The surface this nanobody covers is a patch of helix and strand, rich in lysine and arginine, with leucine and isoleucine side chains lying among the charges. It belongs to an HTH arsR-type domain-containing protein from Rickettsiaceae bacterium 4572_127.

The target sequence: MYSINTNFNVIFKAISYKTRTDILKLISKQNNLCLMDLTEKLKMGKQTLEFHLKILKSAGLIISKRSKEKILLSCNKKQINSCFKEFTKFIN

The starting nanobody: QVQLQESGGGLVQTGGSLRLSCKASGRTSFTYQMAWSRQAPGKQREFVASINWDDGETYYSGSVKGRFTVSRDNAKETVYLQMNDLKPEDSAVYYCAAEVFELFSSSSEGKEYWGRGTQVTVSS

Folding the sequences together gives this model.
């Protein structure tokens, strides 16, 4: 079963909130930001950021990887692009 | 806390195959890497294979590359190790590990959570 059909609602729900699109825009412009960078740039409390990151990670929109001393975040642009491409195909 | 439960171990003949599973439960949202390690009697635990939780990128030790395949099913919170062309040297207790980042840790403090292991025995 291809994951695209099961991902539409999850992905659209994840990006339908301004705070989460702000997070995605920030990490897409500045690849591999660490978690502390996000709290500073977004002026957001840790628990609130954790809540939104959980939603984004569960939707497959964020990639987290260890780089030496830090966990770095990047945007999963391939997943986002694939979702919109397949959704356009789905409704045509 | 992440809890890990391995299954699928057993006795198999040389050249045979086994598929191990590792079910993760608890706070798995910030797991970023899952790994398999193994330990034979009298030897140190050694890395076998790993998979990045988010993009599925895999790594293998040289001794298993080409024979073992690690995969994941994030919806089931499960990681698999498909072991083909098994050799007596592969006999060991196989452990699943999860590396979980602590949000806002100031250092390299990922926590590692380990399962209890599952025995794999390859007979000649």
């Amino acid at each position: 079963m291809y994951s695209i059909n099961t991902n539409f609602n999850v992905i659209f729900k994840a990006i339908s909130y301004k705070t989460r699109t702000d997070i995605l825009k920030l990490i897409s412009k500045q690849n591999n930001l660490c978690l502390m960078d996000l709290t500073e740039k977004l002026k957001m409390g840790k628990q609130t950021l954790e809540f939104h990151l959980k939603i984004l990670k569960s939707a497959g929109l964020i990639i987290s990887k260890r780089s030496k001393e830090k966990i770095l975040l990047s945007c999963n642009k391939k997943q986002i692009n694939s979702c919109f491409k397949e959704f356009t195909k789905f409704i045509n | 806390q992440v809890q890990l439960q391995e299954s699928g171990g057993g006795l198999v003949q040389t050249g045979g195959s086994l598929r191990l599973s590792c079910k993760a439960s608890g706070r798995t949202s910030f797991t970023y890497q899952m790994a398999w390690s193994r330990q034979a009697p009298g030897k140190q635990r050694e890395f076998v294979a790993s998979i990045n939780w988010d993009d599925g990128e895999t790594y293998y030790s040289g001794s298993v590359k080409g024979r073992f395949t690690v995969s994941r099913d994030n919806a089931k919170e499960t990681v698999y190790l498909q072991m083909n062309d098994l050799k007596p040297e592969d006999s060991a207790v196989y452990y699943c590990a999860a590396e979980v980042f602590e949000l806002f840790s100031s250092s390299s403090e990922g926590k590692e959570y380990w399962g209890r292991g599952t025995q794999v025995t390859v007979s000649s």

Numbering runs sequentially along each chain, without an antibody scheme. At the start, the binder's CDR1 reaches from target E50 and K54 across to R66, CDR2 follows the target strand from I63 to K65, and CDR3 meets target residues including L35, K46, R66 and I71.

However believable they look, all structures and binding effects here are computed, not measured. Each trial mutates the template, the best binder so far, and is carried forward only if it improves on it.

Q: What does Q33E do in CDR1?

A: The modelled interface improves, and Q33E enters the template. Neither side chain holds a steady contact with the target, and binder E109 now sits near the like-charged target E69, so the contacts don't explain the gain. Extra negative charge may suit this generally positive surface.

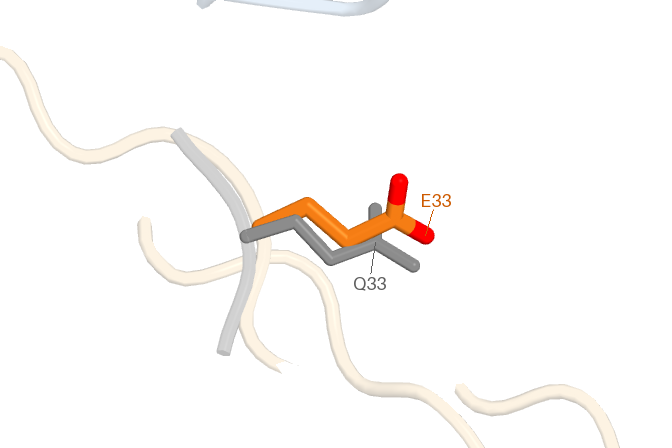
Q33E, with the old side chain gray and the new one orange; target residues, blue in close-ups, are too distant to appear here. These views use one predicted model apiece and draw its polar contacts as dashes; the text counts only contacts that most of the models share.

Q: How does S29F, also in CDR1, fare?

A: The modelled interface deteriorates sharply. Serine only grazes target K54, K57 and S58, and with phenylalanine the binder cannot be placed reliably. There may be too little room for a ring beside this helix.

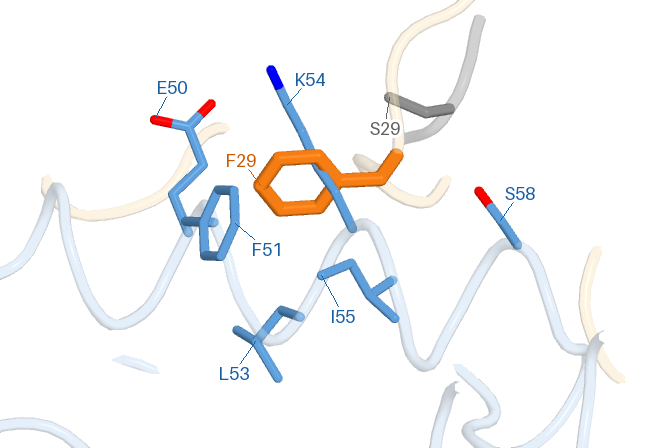
S29F laid onto the template's pose, beside target residues including K54 and S58.

Q: What happens with E99D in CDR3?

A: A large deterioration follows. Glutamate forms a salt bridge with target R66, whereas the aspartate variant has no dependable binding position. The charge is the same, so the shorter reach is a plausible cause.

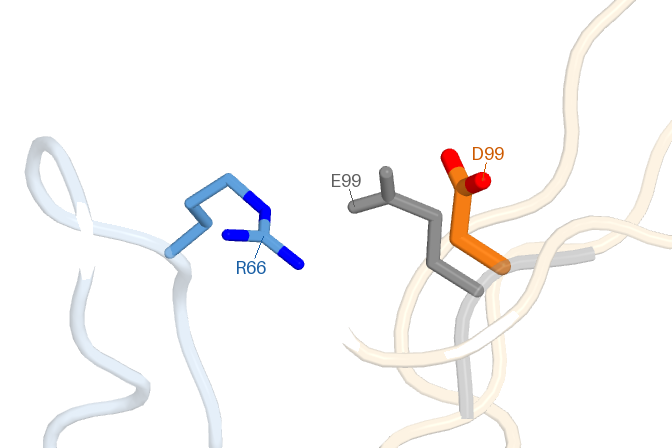
E99D with target R66.

Q: What if CDR1 takes on an acid, with F30E?

A: The modelled interface deteriorates badly. Phenylalanine rests against target E50 and K54, and without it the binder's placement is uncertain. Glutamate gives up nonpolar surface and might also be repelled by E50.

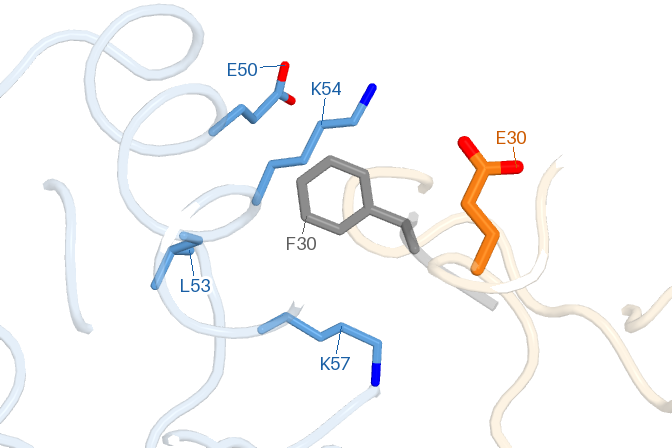
F30E with target E50, L53, K54 and K57.

Q: And a neutral polar residue there, F30N?

A: Again the deterioration is large. The ring's contacts with the target helix give way to an unresolved complex. Since asparagine is uncharged, lost hydrophobic packing is the simpler explanation for both results.

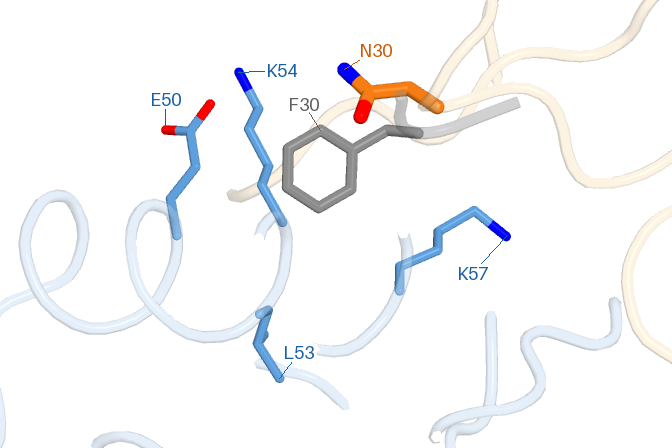
F30N with target E50, L53, K54 and K57.

Q: What comes of N52G in CDR2?

A: The modelled interface deteriorates steeply. Asparagine hydrogen-bonds to the backbone of target S64 and leans on K65, while the glycine variant finds no convincing fit. Removing the side chain probably costs an anchor and may loosen the loop.

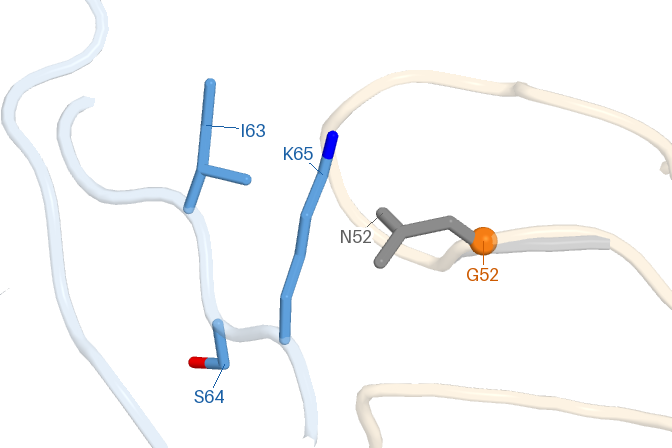
N52G laid onto the template's pose, with target I63, S64 and K65.

Q: How does CDR1 respond to Y32V?

A: The modelled interface improves greatly, making this the new template. Tyrosine touches target S64, R66 and I71 and hydrogen-bonds to R66. Valine keeps S64 and I71 but trades R66 for K65, while binder E99 gains packing against R66. A compact hydrophobic group seems to fit the strands better, perhaps leaving the arginine freer to meet other partners.

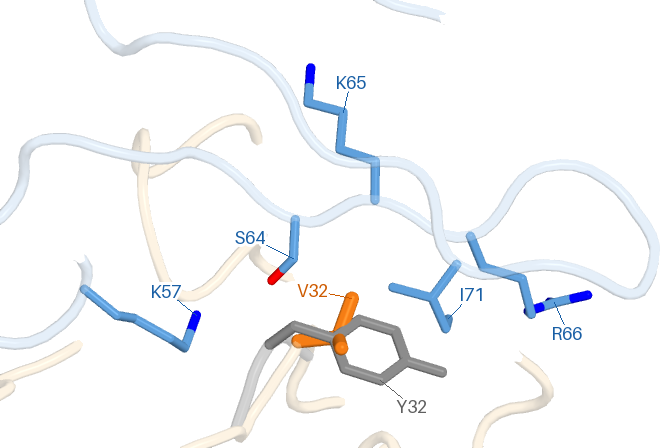
Y32V with target K57, S64, K65, R66 and I71.

Q: What does adding a hydroxyl in CDR3, F104Y, change?

A: The modelled interface holds about level, so the template keeps F104. Phenylalanine lies against target Q47 and E50, but tyrosine has no lasting contact, and binder F101 loses touch with target L73. These contacts appear to contribute little.

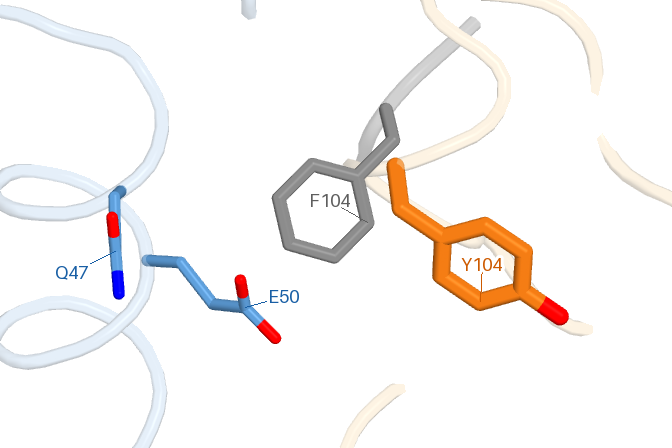
F104Y with target Q47 and E50.

Q: What about E112Y, further along CDR3?

A: There is little change, and the template stands. Glutamate has no steady partner here, and tyrosine merely brushes target R66. Binder F101 and S108 lose their respective contacts with target L73 and C34, at no evident net cost.

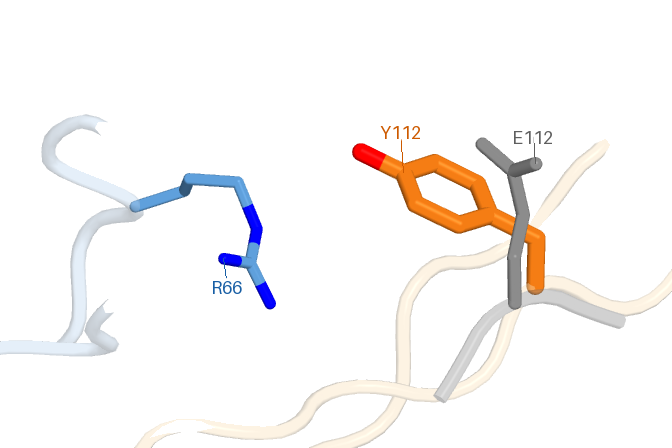
E112Y with target R66.

Q: Where does N52Y/D55L take CDR2?

A: The modelled interface deteriorates severely. The pair removes a hydrogen bond to the backbone of target S64 and a salt bridge to K65, and no trustworthy arrangement emerges. This strand seems to favor polar partners, though neither mutation can be blamed alone.

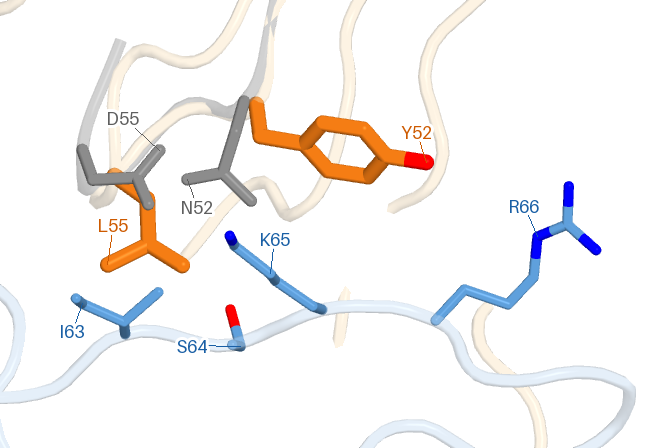
N52Y/D55L laid onto the template's pose, with target I63 through R66.

Q: What does E99L/F101I do in CDR3?

A: The modelled interface improves, and both mutations join the template. L99 still lies against target R66, while the salt bridge to that arginine passes to binder E33. I101 keeps target I71 and exchanges L73 for L35.

Elsewhere, binder S108 loses target C34 and a backbone hydrogen bond with I71, while binder E109 gains C34 and a hydrogen bond to the backbone of target L35. Leucine may be affordable because E33 takes over the charge pairing, but the credit belongs to both mutations together.

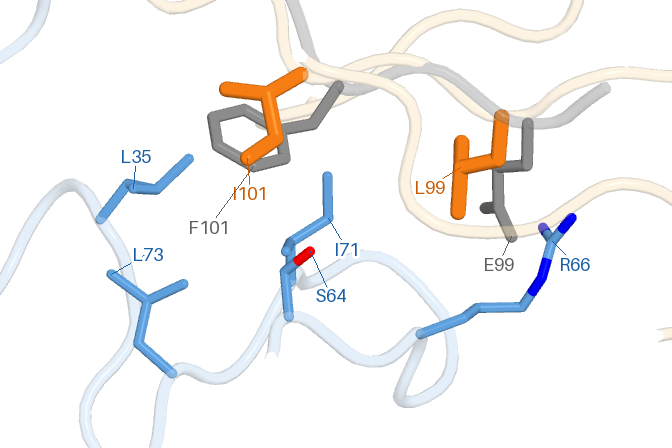
E99L/F101I with target L35, S64, R66, I71 and L73.

Q: How does F30I fare in CDR1?

A: The modelled interface is about as good as before, so F30 stays. The ring contacts target E50, L53 and K54, whereas isoleucine contacts K54 and K57. Binder L103 also gains target K46, and binder E109 a backbone hydrogen bond with target E69. Position 30 apparently needs hydrophobic character more than aromaticity.

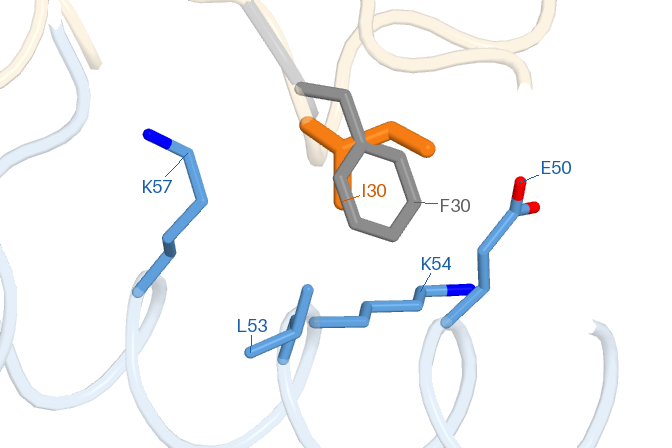
F30I with target E50, L53, K54 and K57.

Q: What follows from shortening a CDR2 acid with E57D?

A: The result is essentially a tie, and the template is unchanged. Both acids form a salt bridge with target K65, suggesting that this pairing tolerates either length.

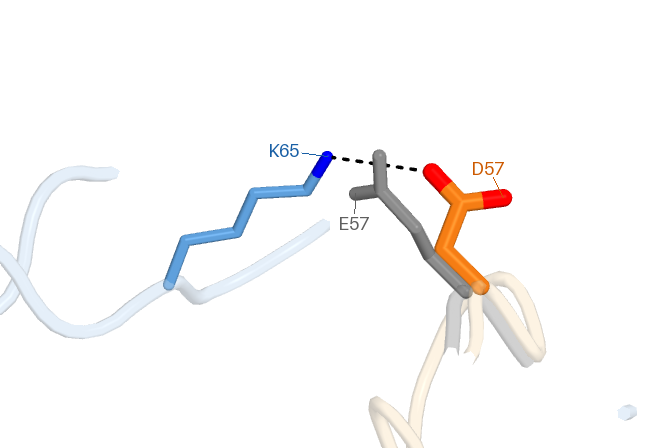
E57D with target K65.

Q: What happens with L99R in CDR3?

A: The modelled interface deteriorates. Arginine touches target R66 as leucine does, but puts two positive charges together. Binder E109 also loses its hold on target C34 and L35 and sits by the like-charged E69. Both repulsion and that rearrangement probably count.

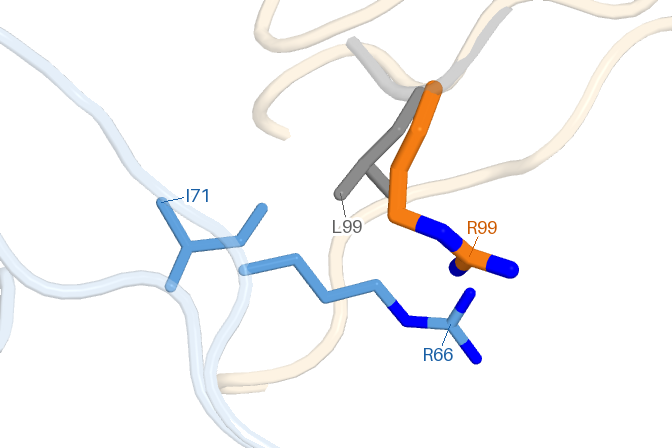
L99R with target R66 and I71.

Q: How does T31D/E109M, spanning CDR1 and CDR3, turn out?

A: The modelled interface deteriorates heavily. Binder position 31 keeps its backbone hydrogen bond to target K57. E109 nestles against target C34, L35, M36 and I71, hydrogen-bonding to the backbones of the last three, while methionine touches only E69. Binder I101 also loses target L35, although S108 regains its bond with target I71. Losing the glutamate's network is the likelier cause, but neither mutation is tested alone.

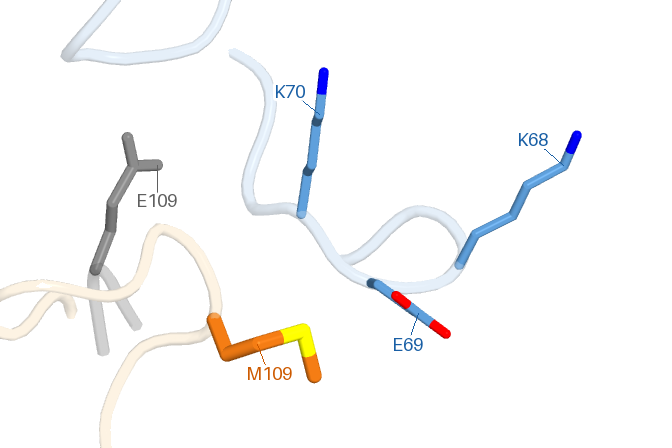
E109M, with the old binder laid onto the new pose, beside target K68, E69 and K70.

Q: What does swapping an acid for its amide, D54N, do in CDR2?

A: It brings a large deterioration. Aspartate forms a salt bridge with target K57, touches I63, and hydrogen-bonds to both the side chain and backbone of S64. With asparagine, the binder's position is unresolved. The two are similar in size, so charge and hydrogen-bonding pattern probably matter.

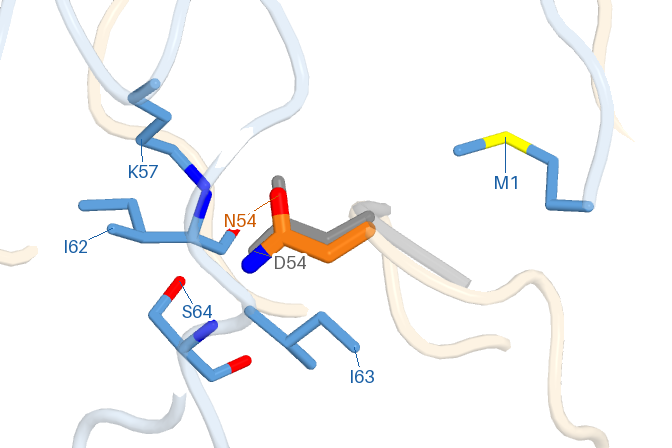
D54N laid onto the template's pose, near target residues including K57, I63 and S64.

Q: And lengthening its neighbor, with D55E?

A: Here the modelled interface deteriorates. Either acid touches target I63 and pairs with K65, and binder L103 even gains a backbone hydrogen bond to target E50. The contacts leave this loss unexplained.

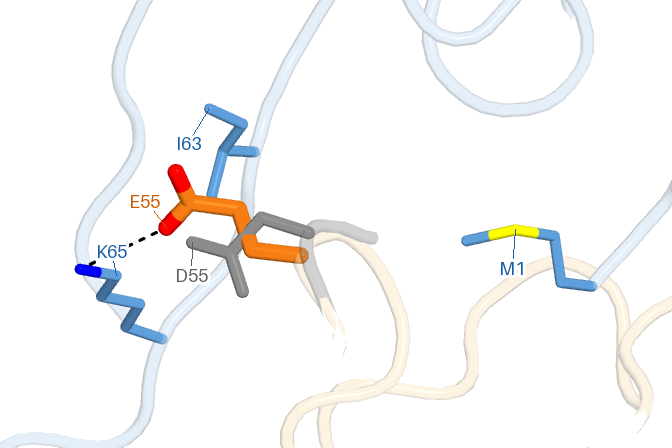
D55E with target M1, I63 and K65.

Q: What does F30M bring to CDR1?

A: The modelled interface improves, and F30M is kept. Methionine retains the ring's contacts with target L53 and K54 but leaves E50. Binder L103 gains a backbone hydrogen bond to that glutamate and a contact with target K46. A flexible hydrophobic chain may cover the helix while freeing E50 to meet CDR3.

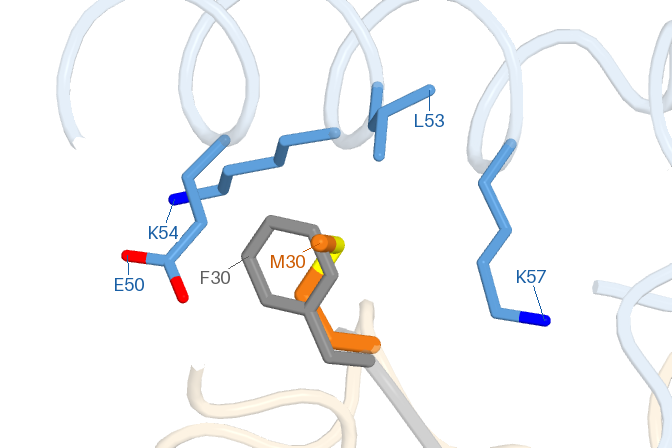
F30M with target E50, L53, K54 and K57.

The best design overall carries F30M/Y32V/Q33E/E99L/F101I, and its confidently modelled interface is greatly improved over the start.

Its sequence: QVQLQESGGGLVQTGGSLRLSCKASGRTSMTVEMAWSRQAPGKQREFVASINWDDGETYYSGSVKGRFTVSRDNAKETVYLQMNDLKPEDSAVYYCAALVIELFSSSSEGKEYWGRGTQVTVSS

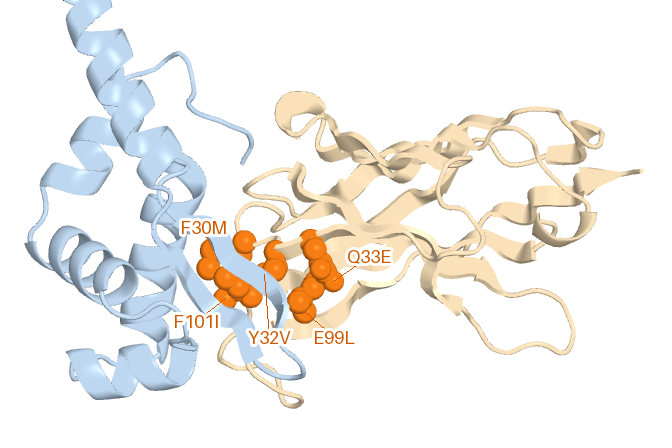
The whole final complex, with the target pale blue, the binder pale orange and side chains that differ from the start as orange spheres.

So what does this target want from a binder? The predictions favor acids facing its positive charges and polar groups meeting its backbone. In CDR2, that means N52 and D54 at target S64, with D54 also pairing with K57, while D55 and either acid at binder position 57 meet target K65. Binder E33 and E112 pair with target R66, and E109 bonds to the target backbone at L35, M36 and I71.

Among those polar anchors, the predictions favor hydrophobic side chains of modest size: methionine at binder position 30 against target L53 and K54, valine at 32 against the strands, and L99 with I101, tested as a pair, against target R66, L35 and I71. They disfavor a bulky ring at binder position 29, polar residues at 30, aspartate or arginine at 99, a longer acid at 55, and mutations that strip away the polar contacts of N52, D54 or, probably, E109.